# Editing a helical minibinder against a DUF45 domain-containing protein

The starting design was a 94-residue minibinder that lay with its first and fourth helices against a mostly helical surface of its target, a DUF45 domain-containing protein from Thermodesulfobacteriota.

Target sequence: MDTVNTIHIPGVGVACLHRSRRARRMSISVTASGEVRVTLPHGGTVSQAEAFLCERSAWVAAHRQKACLLRLHHKRLTGIHRPVSRKNAEILLRERLDHLARKYGFPCNKVSIRNQKSRWGSCSADNNISINQKLARLPDRLIDFVLLHELVHTRVKNHSKDFWLELGKYVCDDVETLRREFRQYRLDLL

Starting design: MKRKELEKKFIKAMNLMAAIHAVITKEDAEVDDEELDKLVDQLADILDMSEKSKKKAKKALKSKNQKAKDAIFTELIEKVDEYFEYHNEEMEKQ

Computed backbone of the complex, before any changes:
């Protein structure tokens, strides 16, 4: 169903309008995919949104350029890895997680391989572990880093000093080096 | 700083980032070190980068190590985000 909340602006293109009762002023955002959104406060009109966007078309273009650069850069970081189907990603991640859990004796209950938009993985209080299937697109050392991060949560439920010391026992490199490398990979760009 | 000035700085910073990206993604090794230094200098001036950060970026971008180039590019984008998020928040307080 098409929304009547889209507008077409010279120099910007298509923008999505979002009416918000909580917003006090009009604002623009650009998503990682380059989608332009305008938030209208109560009483804001479509004409006001059009004028606002036209006035800021160069700003919008610059934010789209940033989104494009991030996508291009991220594609280089991930595009040299072998293609991984969704089925093969689940097999690879489940087998690797099971291997690490057995090798180091981590007590995990249920394991789920998901395709979530905003999380790489999680561990519940009951040691139910969820892993994002897109993790399979990262280098092997970072796959292990994330899997071990969740497995260590079966023993240490927070991110205290004890957690990082425990994680350091199992990873193949310095934890801070792995964290810096991992930050280059953005889930919202995959 | 006025909103229009901040917006102009952001546009220039992103043009500089695009130029840096184009240089570090070239497959032939014809990189002009002087041109790259100028791009970093201009970006550093916009972002109020320390001399230490500026030298680190120049060294990494000129290395033959592609992993170092990719890592510093990510750091520079993060510095752009931090700078402009900070100044936009300061304007919102006024």
């Amino acid at each position: 169903m098409d929304t009547v909340n889209t507008i077409h602006i010279p120099g910007v293109g298509v923008a999505c309008l979002h009416r918000s009762r909580r917003a006090r002023r009009m604002s623009i955002s650009v998503t990682a995919s380059g989608e332009v959104r305008v938030t209208l406060p109560h009483g804001g009109t479509v004409s006001q949104a059009e004028a606002f966007l036209c006035e800021r078309s160069a700003w919008v273009a610059a934010h789209r350029q940033k989104a494009c650069l991030l996508r291009l850069h991220h594609k280089r970081l991930t595009g040299i890895h072998r293609p991984v189907s969704r089925k093969n990603a689940e097999i690879l991640l489940r087998e690797r997680l099971d291997h690490l859990a057995r090798k180091y004796g981590f007590p995990c209950n249920k394991v789920s391989i998901r395709n979530q938009k905003s999380r790489w993985g999680s561990c519940s209080a009951d040691n139910n572990i969820s892993i994002n299937q897109k993790l399979a697109r990262l280098p092997d050392r970072l796959i292990d880093f994330v899997l071990l991060h969740e497995l260590v949560h079966t023993r240490v439920k927070n991110h205290s000093k004890d957690f990082w010391l425990e994680l350091g026992k199992y990873v193949c490199d310095d934890v801070e080096t792995l964290r810096r490398e991992f930050r280059q990979y953005r889930l919202d760009l995959l | 700083m006025k909103r229009k000035e901040l917006e102009k700085k952001f546009i220039k910073a992103m043009n500089l980032m695009a130029a840096i990206h184009a240089v570090i993604t070239k497959e032939d090794a014809e990189v002009d070190d002087e041109e790259l230094d100028k791009l970093v200098d201009q970006l550093a001036d916009i972002l109020d980068m320390s001399e230490k950060s500026k030298k680190k970026a120049k060294k990494a971008l000129k290395s033959k190590n592609q992993k170092a180039k990719d890592a510093i590019f990510t750091e520079l984008i993060e510095k752009v985000d931090e700078y402009f998020e900070y100044h936009n928040e300061e304007m919102e307080k006024q």

On binder helix 1, Phe10, Ile11, Met14, Ala18 and His21 packed along the target helix running from Ala58 to Leu72, and Glu7 formed a salt bridge with target Arg56. On helix 4, Phe73 and Thr74 met target His73, while Ile77 rested on target Leu70. Binder Asp70, Glu78, Asp81 and Glu92 paired with target Arg76, Arg183, Lys66 and Arg25, respectively.

All structures and outcomes here are computed predictions, based on a model's score for the interface, and none was measured.

## 1. M14L + T74S

With M14L + T74S, the modelled interaction got weaker than in the starting design. Leu14 kept methionine's contact with target Lys66 and also reached Ala62. Ser74, like threonine, hydrogen-bonded to target His73 and touched Gln184. The contacts did not explain the decline, and neither edit was kept.

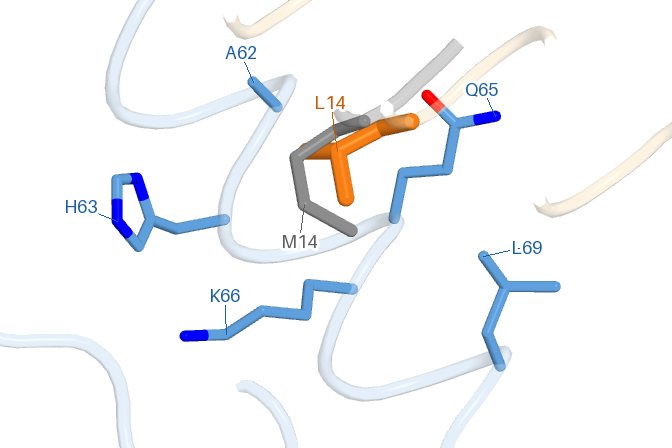
M14L near target Ala62, Gln65, Lys66 and Leu69, with the old side chain gray, the new one orange and target residues blue. These views use one predicted model apiece and draw its polar contacts as dashes; only those that persist from model to model count as bonds in the text.

## 2. F73N

F73N was far inferior to the starting design by the score, and was dropped. The binder's Phe73 had packed against target His73, but with asparagine there the model could not place the binder reliably. A small polar amide was probably a poor substitute for a broad aromatic surface, whether in binding or in supporting the binder's fold.

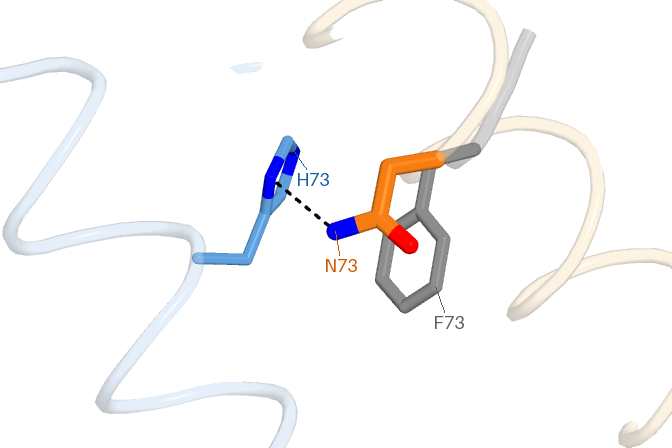
F73N beside target His73.

## 3. K4R + E92R

K4R + E92R left predicted binding about the same, so the starting design stayed. On helix 1, Arg4 formed a salt bridge with target Glu55, which lysine had only grazed. On helix 4, reversing the charge at position 92 removed the bridge to target Arg25. The changes may have cancelled, or both may have mattered little.

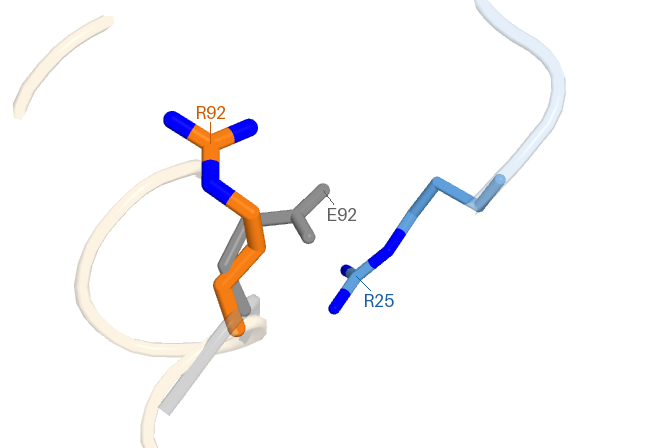
E92R near target Arg25.

## 4. K67A + T74Y

The modelled interaction got stronger with K67A + T74Y, and this mutant became the best design so far. Ala67 removed a positive charge close to target Arg141, plausibly easing repulsion. Tyr74 gave up threonine's hydrogen bond to target His73 but laid its larger side chain against Leu70 as well as Gln184.

Elsewhere, binder Arg3, Phe10 and Met14 gained packing on target Arg56, Trp59 and Gln65, respectively, while Asp70 lost a backbone hydrogen bond to target His73. The two edits' contributions could not be separated here.

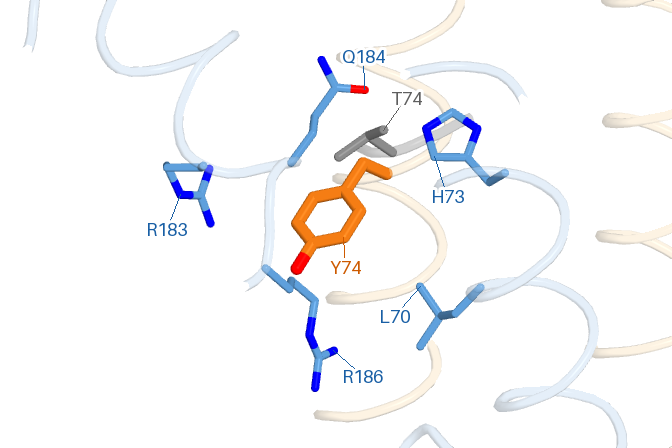
T74Y among target Leu70, His73, Arg183, Gln184 and Arg186.

## 5. E7W + Y74V + K93Q

E7W + Y74V + K93Q was expected to hurt binding greatly relative to mutant 4, and was discarded. Val74 touched target His73 but lost tyrosine's reach to Leu70 and Gln184. Trp7 packed on target Arg56 and Trp59 instead of Ala58 and Trp59, while its neighbours Arg3 and Phe10 lost their recent gains. Position 93 gave up only a glancing contact with target Arg25. Shrinking residue 74 and crowding helix 1 were both plausible causes.

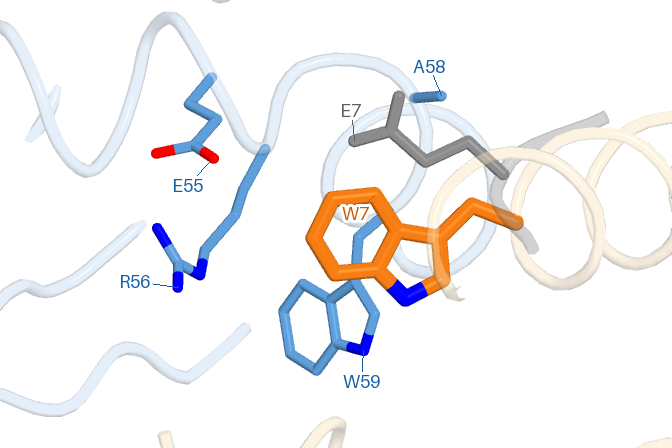
E7W beside target Glu55, Arg56, Ala58 and Trp59.

## 6. E7D + M14F + A71I

E7D + M14F + A71I was superior to mutant 4 by the score, and all three edits were carried forward. Phe14 lost a backbone hydrogen bond to target Gln65 but extended its packing from Gln65 and Lys66 to Leu69. On helix 4, Ile71 reached target Glu181 as well as Arg180. The shorter Asp7 kept target Ala58 and let go of Trp59.

Binder Ile11, Met17 and Gln66 also gained contacts, while Arg3 and Phe10 lost some. The larger nonpolar side chains may have covered more of the target, including the hydrocarbon stems of its charged residues, but no edit was tested alone.

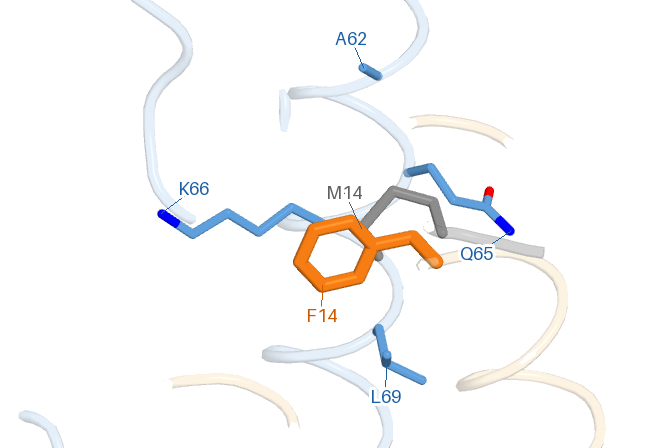
M14F against target Ala62, Gln65, Lys66 and Leu69.

## 7. L39T

L39T made no real difference to the score, and mutant 6 remained the best design so far. This helix 2 position had no lasting target contact with either side chain. The contacts newly made by binder Ile11, Met17 and Gln66 disappeared, suggesting that they were marginal.

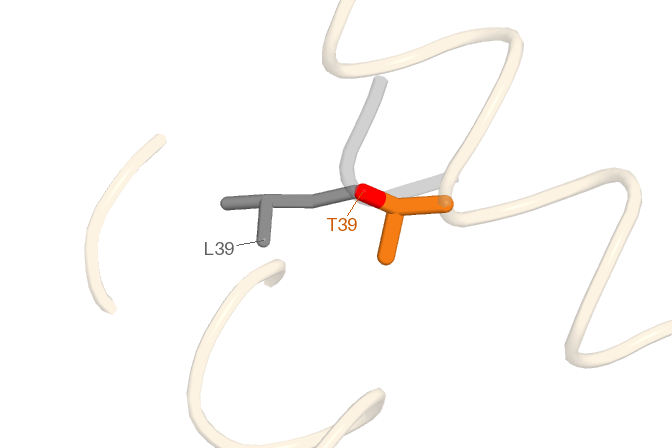
L39T, with no target residue close enough to be drawn.

## 8. R3Q

R3Q was expected to help binding, and this mutant replaced mutant 6 as the best design so far. Arg3 had no longer been holding any target contact, whereas neutral Gln3 packed on target Arg56. Binder Asp7 now formed a salt bridge with that arginine, and Phe10 and Phe14 gained target Trp59 and Ala62, respectively. Binder Ile11 lost target Ala58, and Met17 and Phe73 lost target Leu69. Removing a like charge near Arg56 probably let this end of helix 1 settle more favorably.

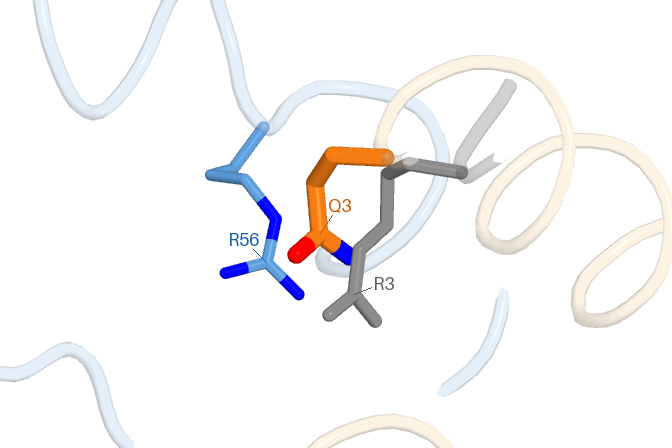
R3Q next to target Arg56.

## 9. F10M + I11S + Y74N

Compared with mutant 8, F10M + I11S + Y74N made the modelled interaction weaker and was not adopted. Met10 preserved the packing on target Trp59, Ala62 and His63, while Ser11 kept Ala62 but lost Ala61.

The largest change was on helix 4. In mutant 8, Tyr74 packed on target Leu70, His73, Arg183 and Gln184 and hydrogen-bonded to the Arg183 backbone, whereas Asn74 retained only Gln184. Binder Glu75 gained a salt bridge to target Arg183, and Asn88 lost a hydrogen bond to target Arg56. The missing tyrosine was the likeliest cause, though it was not isolated.

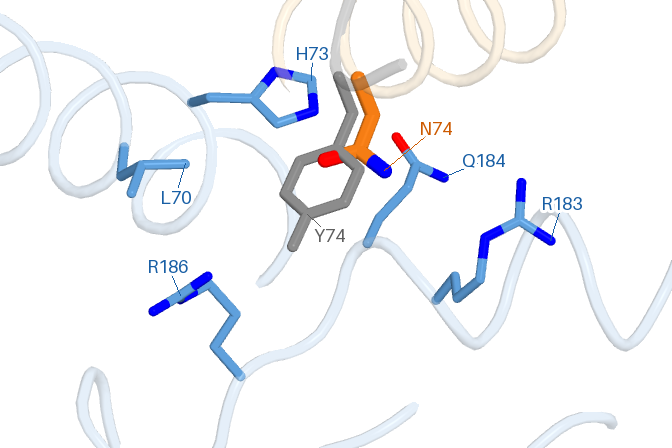
Y74N among target Leu70, His73, Arg183, Gln184 and Arg186.

## 10. I11A + D41N

By the score, I11A + D41N was level with mutant 8, which stayed in place. Ala11 touched target Ala58 instead of Ala61 and Ala62, and binder Phe14 picked up target Leu69. Position 41, on helix 2, remained off the interface. Position 11 apparently did not need a large side chain.

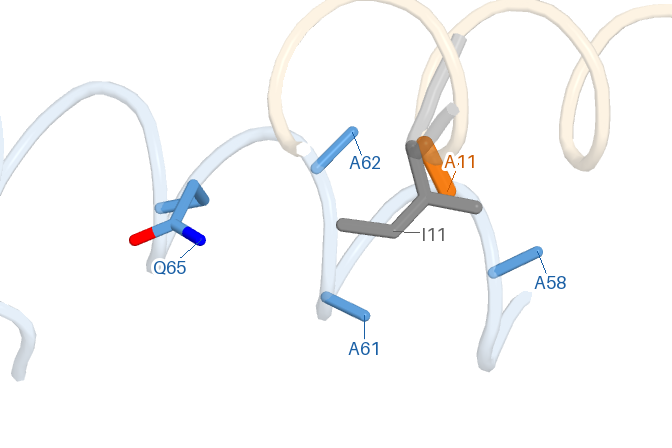
I11A facing target Ala58, Ala61, Ala62 and Gln65.

## 11. K8Q

Predicted binding was essentially unchanged by K8Q, and the edit was left out. Lysine and glutamine both merely brushed target Ala58, so the charge at this edge of helix 1 seemed unimportant.

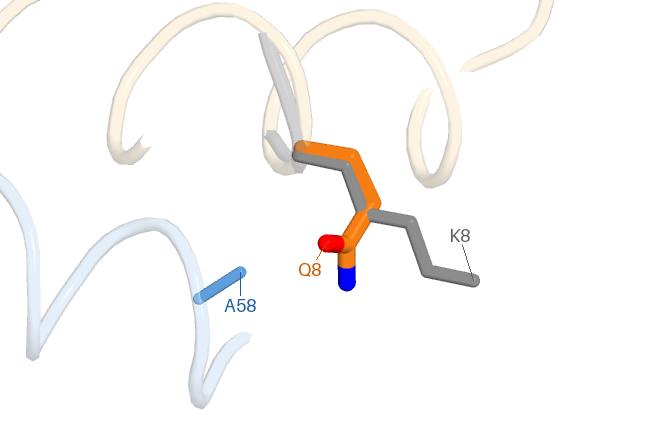
K8Q near target Ala58.

## 12. E78I

E78I was expected neither to help nor to hurt, and was not kept. Glu78 on helix 4 had formed a salt bridge with target Arg183, while isoleucine made no stable contact. Salt bridges exposed to water often contribute little, which may have been the case here.

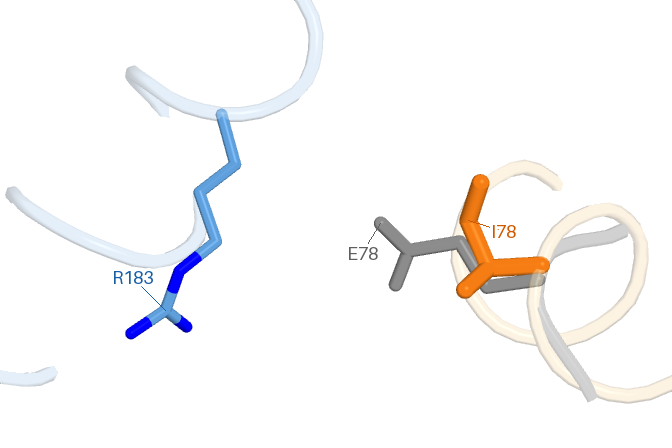
E78I near target Arg183.

## 13. F10N + I11L + E27P

F10N + I11L + E27P scored about the same as mutant 8 and did not replace it. Asn10 kept target Ala62 but lost Trp59 and His63, Leu11 reproduced isoleucine's packing on Ala61 and Ala62, and Pro27 sat in a loop off the interface. The contacts did not explain why losing the Phe10 ring cost so little.

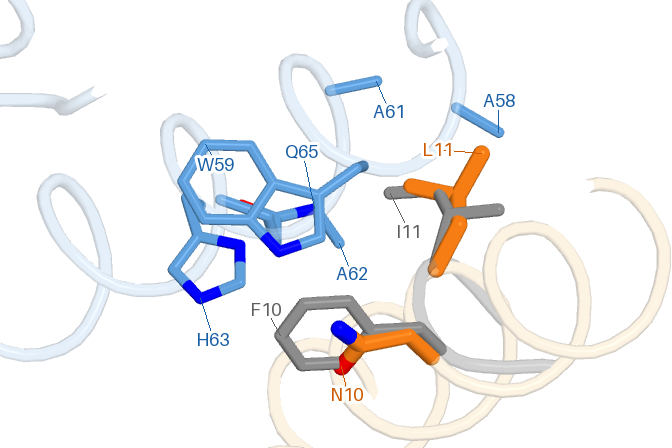
F10N and I11L along target Ala58, Trp59, Ala61, Ala62, His63 and Gln65.

## 14. Y74M

The modelled interaction got much weaker with Y74M, so mutant 8 was retained. Met74 still packed on target Leu70, His73 and Gln184, but lost both the packing on Arg183 and the hydrogen bond to its backbone. Binder Phe14 also lost target Ala62, and Asn88 lost its hydrogen bond to target Arg56. This lone edit suggested that nonpolar bulk was not enough, and that tyrosine's rigid ring, its hydroxyl or both mattered.

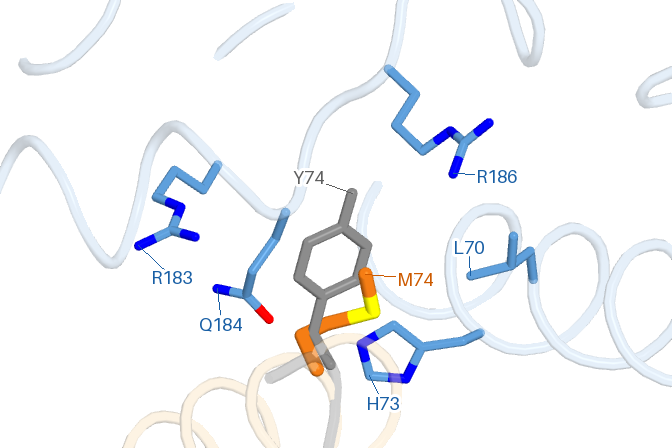
Y74M among target Leu70, His73, Arg183, Gln184 and Arg186.

## 15. D7L

D7L was inferior to mutant 8 by the score, and was set aside. Leu7 packed on target Ala58 and Trp59, as aspartate had, but could not form the salt bridge with Arg56. Binder Gln3, Phe10 and Ile11 lost target Arg56, Trp59 and Ala61, respectively, although Phe14 gained Leu69. An acidic side chain here probably helped position helix 1.

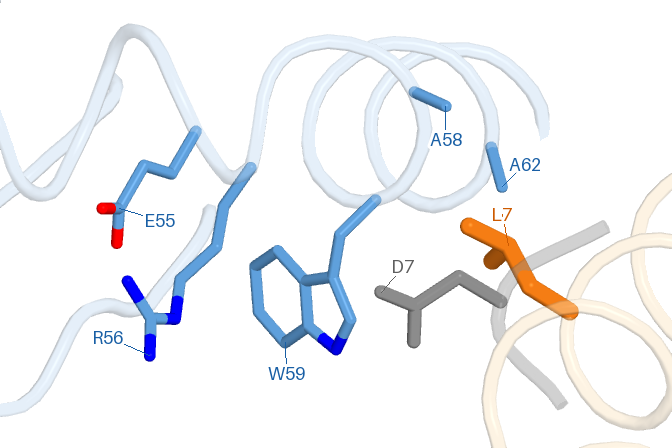
D7L beside target Glu55, Arg56, Ala58, Trp59 and Ala62.

## The final design

Mutant 8 was the best overall, carrying R3Q + E7D + M14F + K67A + A71I + T74Y. Its modelled interaction was much stronger than the starting design's, and its interface was predicted with confidence.

Final design: MKQKELDKKFIKAFNLMAAIHAVITKEDAEVDDEELDKLVDQLADILDMSEKSKKKAKKALKSKNQAAKDIIFYELIEKVDEYFEYHNEEMEKQ

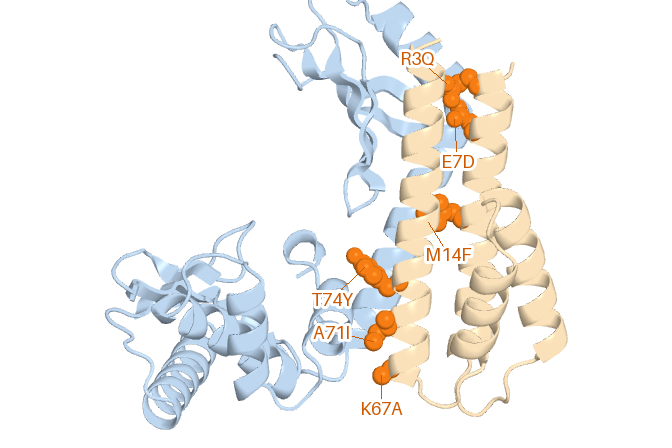
The final complex, with the target pale blue, the binder pale orange and side chains that differ from the start as orange spheres.

## What the predictions favored

On binder helix 4, the predictions favored two aromatic residues: Phe73 against target His73, and Tyr74 bridging from target Leu70 and His73 to Arg183 and Gln184. On helix 1, they favored an acidic residue at position 7 and neutral glutamine at position 3, both facing target Arg56. Larger nonpolar side chains at 14 and 71, and alanine at 67, belonged to improved mutants, though each arrived with other edits.

Binder positions 8, 10, 11 and 78 tolerated some substitutions, as did the off-interface positions tried. The changes to avoid were replacing either helix 4 aromatic, putting a hydrophobic residue at position 7, and placing positive charge beside target Arg56 or, less certainly, Arg141.